Q: The target is an antitoxin Xre/MbcA/ParS-like toxin-binding domain-containing protein from an unclassified Mesorhizobium.

Target sequence: MTLTTTESALRLERISTMANRVFGNHEKAQRWLRKRSRVLNDAPIDLLQSATGATLVEEELNRIGYGIVV

Starting nanobody sequence: EVQLVESGGGLVQPGGSLRLSCAASGFTFSDNAMSWVRQAPGKGLEWIGRIDSGGITDYNPSLKSLVTISRDNSKNTLYLQMNSLRAEDTATYYCATLILDEDGTVKHYWGQGTTVTVSS

Modelled complex:
């Protein structure tokens, strides 16, 4: 579906921007997105196919970033 | 072993300036964002700002006019320049980083801090 593809692209852009801020390095952010996460039980990028999965990825990035700024 | 060691703290007069250093070892410094955080006596932690691996900075808006973060990757050293210091800037200053391991695990590291006292 064209709208679903557009939504996934927008989620990827938002999550990639957030990951870049959290890790402060583009290559590390991309590696994190593509590698299976123990916490999420999937690669974060694969979860972005749904709004529910994207929310889980966003929450994990917030938790990771919070450990520095708490 | 990851180590972060802050230095450069001390007593400074109001209106003065001070540069803090954070010496890093045990990881690839140039690939990691670095952050400064402070804690005033009896208060919670306050984020000062960060600098990413490419040198782009982001600051706490309330402190932006007073601080500058920089890094020297050849010396594995992070810096915090503070100007126009006030009594409320009295705090312990910490550097921090997060490290993404090869297995995808994220770990946070903090130094032990260096104390800045702003007093007449």
């Amino acid at each position: 579906m064209t709208l679903t593809t557009t939504e996934s692209a927008l989620r990827l852009e938002r999550i990639s921007t957030m990951a870049n801020r959290v890790f402060g390095n583009h290559e590390k952010a991309q590696r994190w997105l593509r590698k299976r996460s123990r916490v999420l039980n999937d690669a974060p990028i694969d979860l972005l196919q749904s709004a529910t999965g994207a929310t889980l990825v966003e929450e994990e990035l917030n938790r990771i970033g919070y450990g520095i700024v708490v | 072993e990851v180590q972060l060691v802050e230095s450069g703290g001390g007593l400074v007069q109001p209106g003065g300036s001070l540069r803090l250093s954070c010496a890093a070892s045990g990881f690839t410094f140039s690939d990691n964002a670095m952050s400064w955080v402070r804690q005033a006596p009896g208060k919670g932690l306050e984020w000062i700002g960060r600098i990413d691996s490419g040198g782009i900075t982001d600051y706490n808006p309330s402190l932006k006019s007073l601080v500058t973060i920089s890094r020297d990757n050849s010396k594995n050293t992070l810096y915090l320049q503070m100007n126009s210091l006030r009594a409320e800037d009295t705090a312990t200053y910490y550097c921090a980083t997060l490290i993404l391991d090869e297995d995808g695990t994220v770990k946070h590291y903090w130094g032990q801090g260096t104390t800045v006292t702003v007093s007449s």

A: All structures and binding outcomes here are computed predictions, not measurements.

Q: What does A33S/D58K, in the binder's CDR1 and CDR2, do?

A: It scores far below the starting design. A33 originally rests against target G24, and D58 forms a salt bridge with target R21. Lysine may turn that attraction into repulsion, but the mutant cannot be placed reliably on the target.

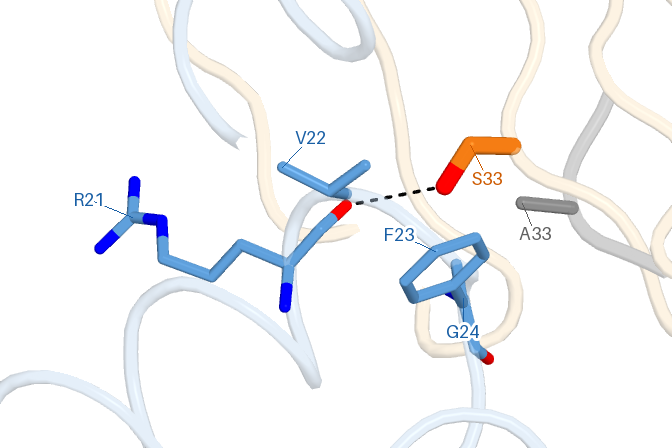
A33S near target R21, V22, F23 and G24, with the old side chain gray, the new one orange and target residues blue. Throughout, dashed lines are the polar contacts of just the one model drawn; some don't hold up in repeat predictions, and the text doesn't count them.

Q: What about S35K/R50K/L98G, one mutation in each CDR?

A: The calculation strongly disfavors it and finds no dependable binding geometry. Glycine removes the side chain that meets target F23 and I68, S35K puts a charge near that same isoleucine, and R50K stays positive beside target R21. Any of these could contribute.

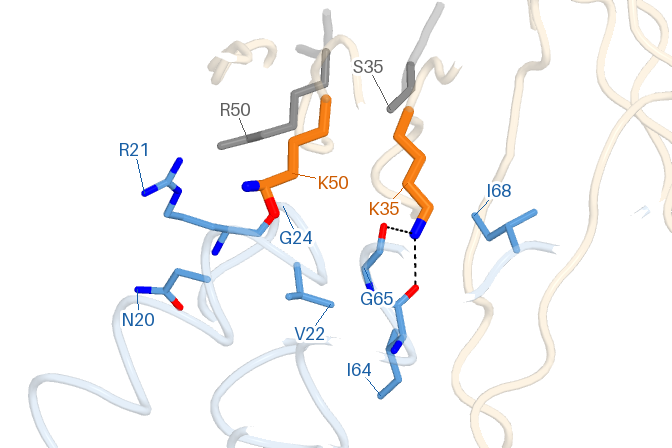
R50K and S35K, with target residues including R21, I64 and I68.

Q: And S53H/T97I/H108M, in CDR2 and CDR3?

A: It is expected to hurt badly, so the starting design remains the running best. S53 hydrogen-bonds to target G24 and N25, H108 bonds to the backbone of target I64, and T97 grazes target I68. The mutations may disrupt those bonds, though the new contacts are uncertain.

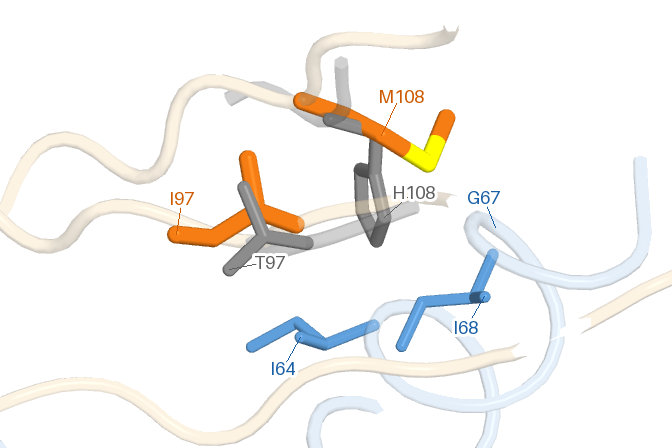
H108M and T97I beside target I64, G67 and I68.

Q: How does H108Y fare alone?

A: It scores above the start and becomes the running best. Tyrosine keeps histidine's hydrogen bond to the target's I64 backbone and its packing against I64, G67 and I68. In the binder's framework, L45 now meets target V69 and W110 bonds to the backbone of target I68, so the larger ring may seat this face better.

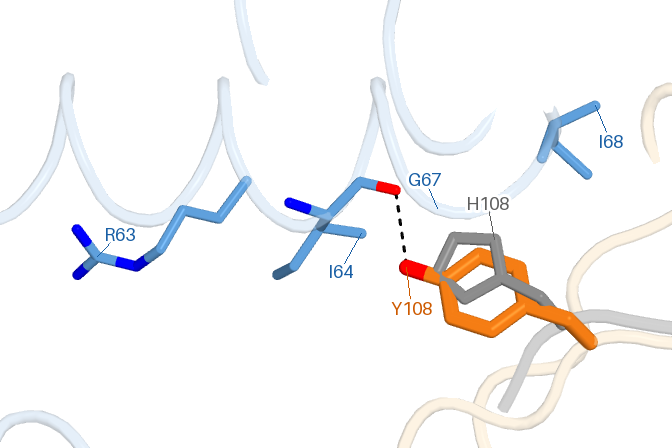
H108Y beside target R63, I64, G67 and I68.

Q: What happens with A33G/D58E/Y108H?

A: It scores below the running best. Glycine, like alanine, only brushes target F23 and G24, and E58 preserves the salt bridge to target R21. Binder L98 gains packing, but W110 loses its hydrogen bond. Undoing the tyrosine plausibly explains part of the drop.

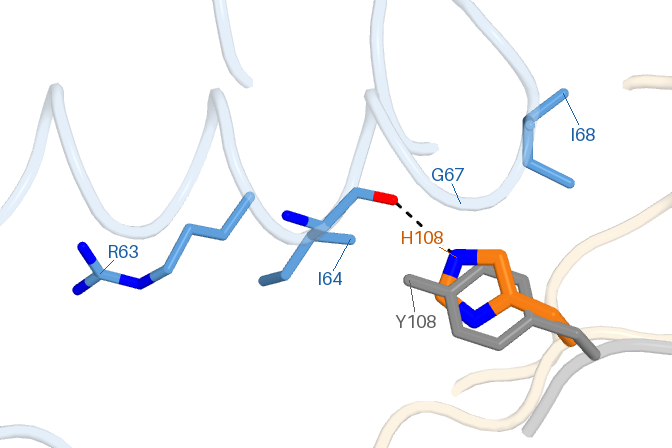
Y108H beside target R63, I64, G67 and I68.

Q: And A33L/G104V, in CDR1 and CDR3?

A: This pair is predicted to stabilize the complex and is carried forward. L33 turns a glancing contact into packing against target F23 and G24. V104 lies against target R31, W32 and K35, where glycine hardly reached K35. Both seem to fill space with nonpolar surface, and neither can be credited alone.

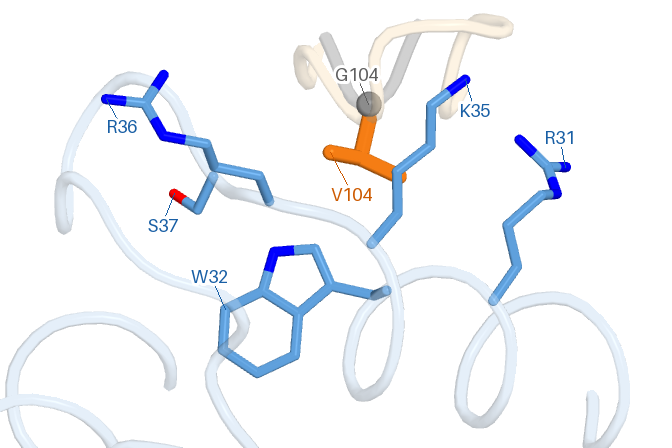
G104V with target R31, W32, K35, R36 and S37.

Q: What does D52S do in CDR2?

A: It is predicted to destabilize the complex severely. D52 sits against target G24, whereas serine contacts target R21. Binder L33 loses its packing and D31 its backbone hydrogen bond to target N25, while new contacts form with target Y66 and V69. The aspartate may therefore help hold CDR1 in position on the target.

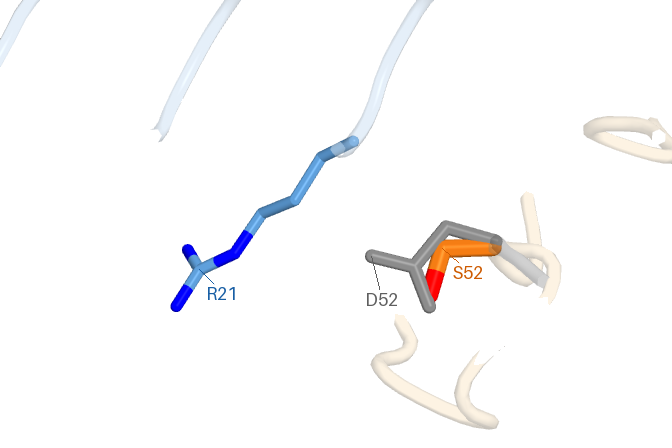
D52S near target R21, with the old binder overlaid on the new pose.

Q: How about L98D/D103L/Y108F, all in CDR3?

A: It scores far below the running best. D98 gains a salt bridge to target K28 but gives up leucine's contact with target F23. F108 still packs but, lacking a hydroxyl, loses the bond to target I64. Position 103 stays peripheral. The new charge pair apparently cannot repay the losses.

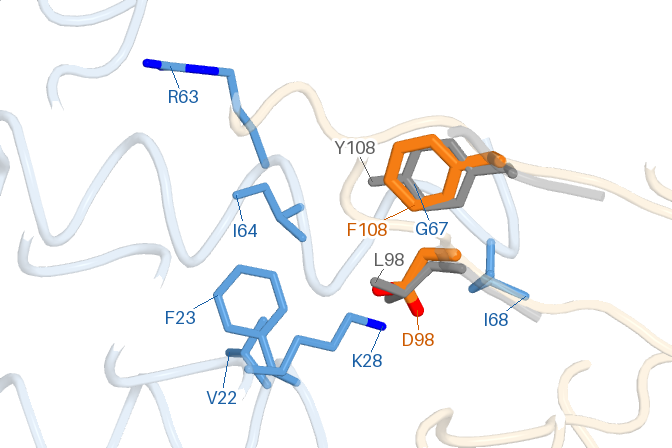
Y108F and L98D, with target residues including F23, K28, I64 and I68.

Q: What comes of R50E/V104H?

A: It is strongly disfavored by the calculation. Glutamate might seem a better neighbor for target R21 than arginine, but the binder docks differently, pairing E50 with target R34. Position 104 leaves target R31, W32 and K35 and only skims T17. Which mutation drives the move is unclear.

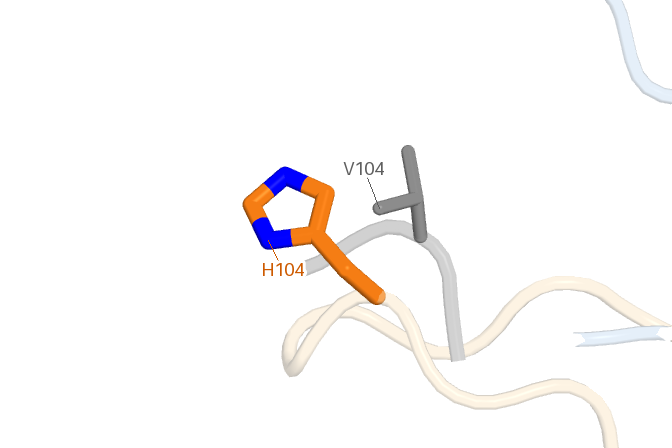
V104H, with the old binder overlaid on the new pose and no target residue close enough to draw.

Q: And T97W/V104E, in CDR3?

A: The pair is expected to hurt greatly, and no trustworthy arrangement emerges. Tryptophan may be too bulky where threonine just reaches target I68. Glutamate may be a poor substitute for valine against target W32, despite the positive R31 and K35 nearby.

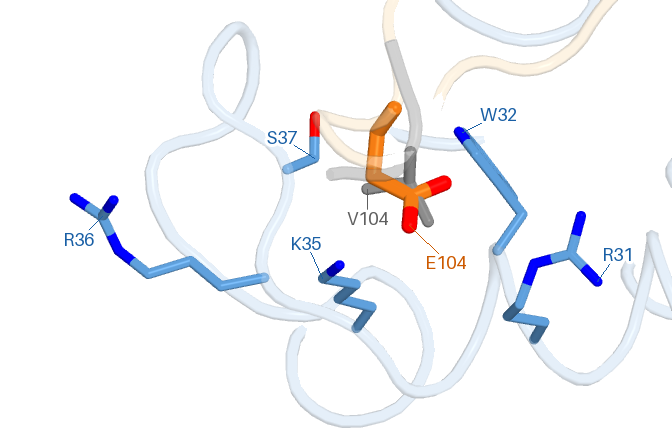
V104E with target R31, W32, K35, R36 and S37.

Q: What about D52N/A96K/Y108W?

A: This mutant also scores far below the running best, and its contacts cannot be assigned. It alters D52 at target G24, replaces a small alanine against target I68 with a long, charged chain, and enlarges the ring beside target G67 and I68. Crowding is one possible cause.

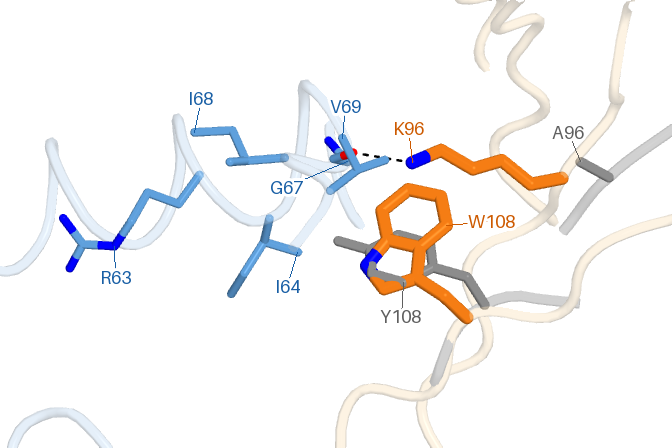
Y108W and A96K near target R63, I64, G67, I68 and V69.

Q: And Y108W in another combination, D52Y/S53Y/Y108W?

A: The calculation heavily disfavors it, again without a reliable placement. D52 and S53 fit closely against target G24, where two tyrosines may not have room. Since Y108W never appears alone, its own effect is unknown.

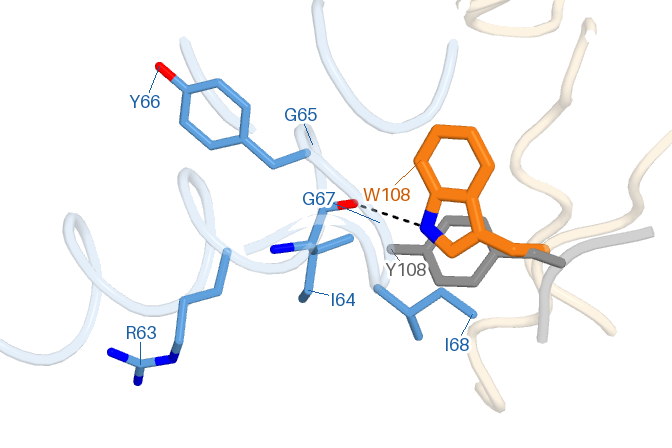
Y108W beside target R63 through I68.

Q: What does D31Y do in CDR1?

A: It scores about level with the running best and is not kept. The backbone hydrogen bond to target N25 gives way to faint contact with N25 and K28. Binder N32 gains a hydrogen bond to target K28, which may offset the loss.

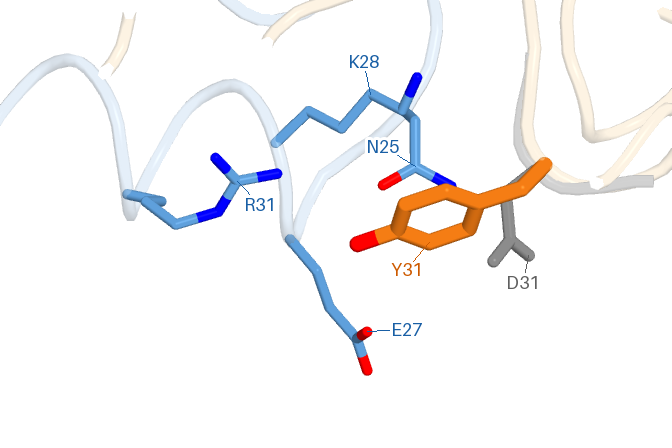
D31Y near target N25, E27, K28 and R31.

Q: How does N32D/R50H/V106I, spanning all three CDRs, fare?

A: It is favored by the calculation and becomes the running best. D32 forms a salt bridge with target K28, which asparagine only approached. H50 gives up arginine's packing and hydrogen bond with target R21, but also removes a close pairing of positive charges. I106 keeps valine's contacts with target F23 and I64 using a larger side chain. Each could contribute, but none is tested alone.

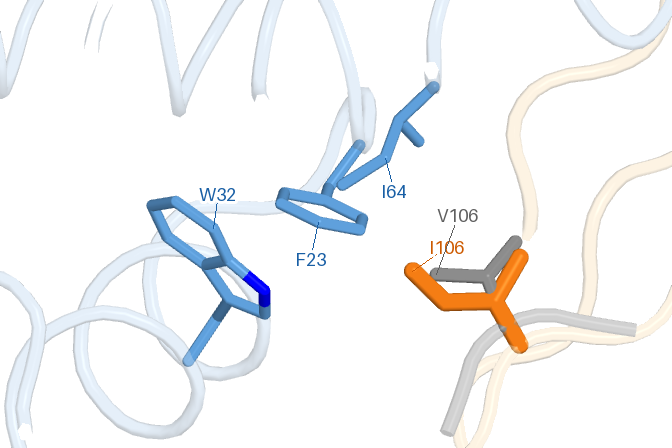
V106I with target F23, W32 and I64.

Q: What about L100Y/E102D/Y108F, in CDR3?

A: It is predicted to destabilize the complex greatly. Y100 retains leucine's contacts with target F23, K28, R31 and W32. However, position 102 loses its backbone hydrogen bond to target K35, F108 lacks the bond to target I64, and binder V104 slips off target R31 and W32. The loop seems to loosen at several points.

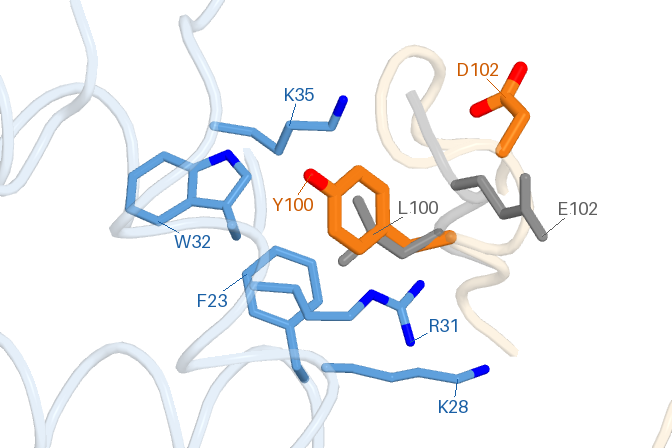
L100Y and E102D with target F23, K28, R31, W32 and K35.

Q: And L98R/Y108H, in the same loop?

A: It scores far below the running best. R98 trades packing against target F23 for hydrogen bonds to the target backbone at V22, I64 and G65. H108 keeps only its contact with target G67, and binder L45 and W110 each lose a contact. Burying a charge may cost more than the new bonds return, though the loss of tyrosine probably matters too.

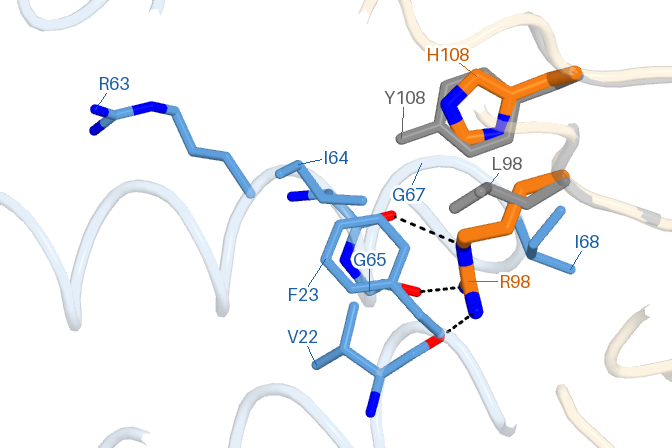
L98R and Y108H, with target residues including V22, F23, I64, G65 and G67.

Q: What does D31S do?

A: It is expected neither to help nor to hurt, and is not kept. The hydrogen bond to target N25 survives, presumably because it uses the binder's backbone.

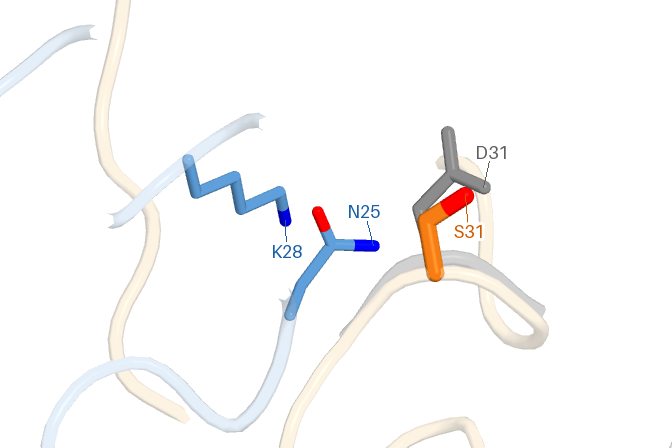
D31S near target N25 and K28.

Q: Which design is best overall?

A: The one carrying N32D/A33L/R50H/G104V/V106I/H108Y, which scores far above the start and has a confidently predicted interface.

Its sequence: EVQLVESGGGLVQPGGSLRLSCAASGFTFSDDLMSWVRQAPGKGLEWIGHIDSGGITDYNPSLKSLVTISRDNSKNTLYLQMNSLRAEDTATYYCATLILDEDVTIKYYWGQGTTVTVSS

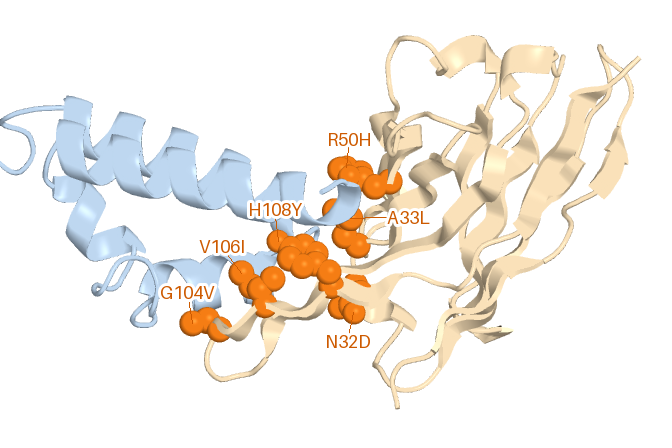
The whole final complex, with the target pale blue, the binder pale orange and side chains that differ from the start as orange spheres.

Q: What does this target want from a binder?

A: The predictions favor nonpolar cover for the target's F23, W32, I64 and I68, supplied by CDR3's A96, L98, L100, V104 and I106. Binder L33 extends that cover over target F23 and G24, while framework V37, L45 and W110 meet the target's I68 and V69. At binder position 108 they favor tyrosine, which both packs and hydrogen-bonds to the target backbone, and is the only gain traced to a single mutation.

Among polar residues, they favor keeping the binder's compact D52 and S53 against target G24. The best design also offers an acid at 32 to target K28 and drops the arginine at 50 beside target R21. Binder position 31 tolerates both tyrosine and serine.

They disfavor D52S, along with combinations that put charges at binder positions 96, 98 or 104, add bulky rings at 52 and 53, or replace Y108. Apart from D52S, these warnings rest mainly on mutants with several changes, so they are less certain for any one position.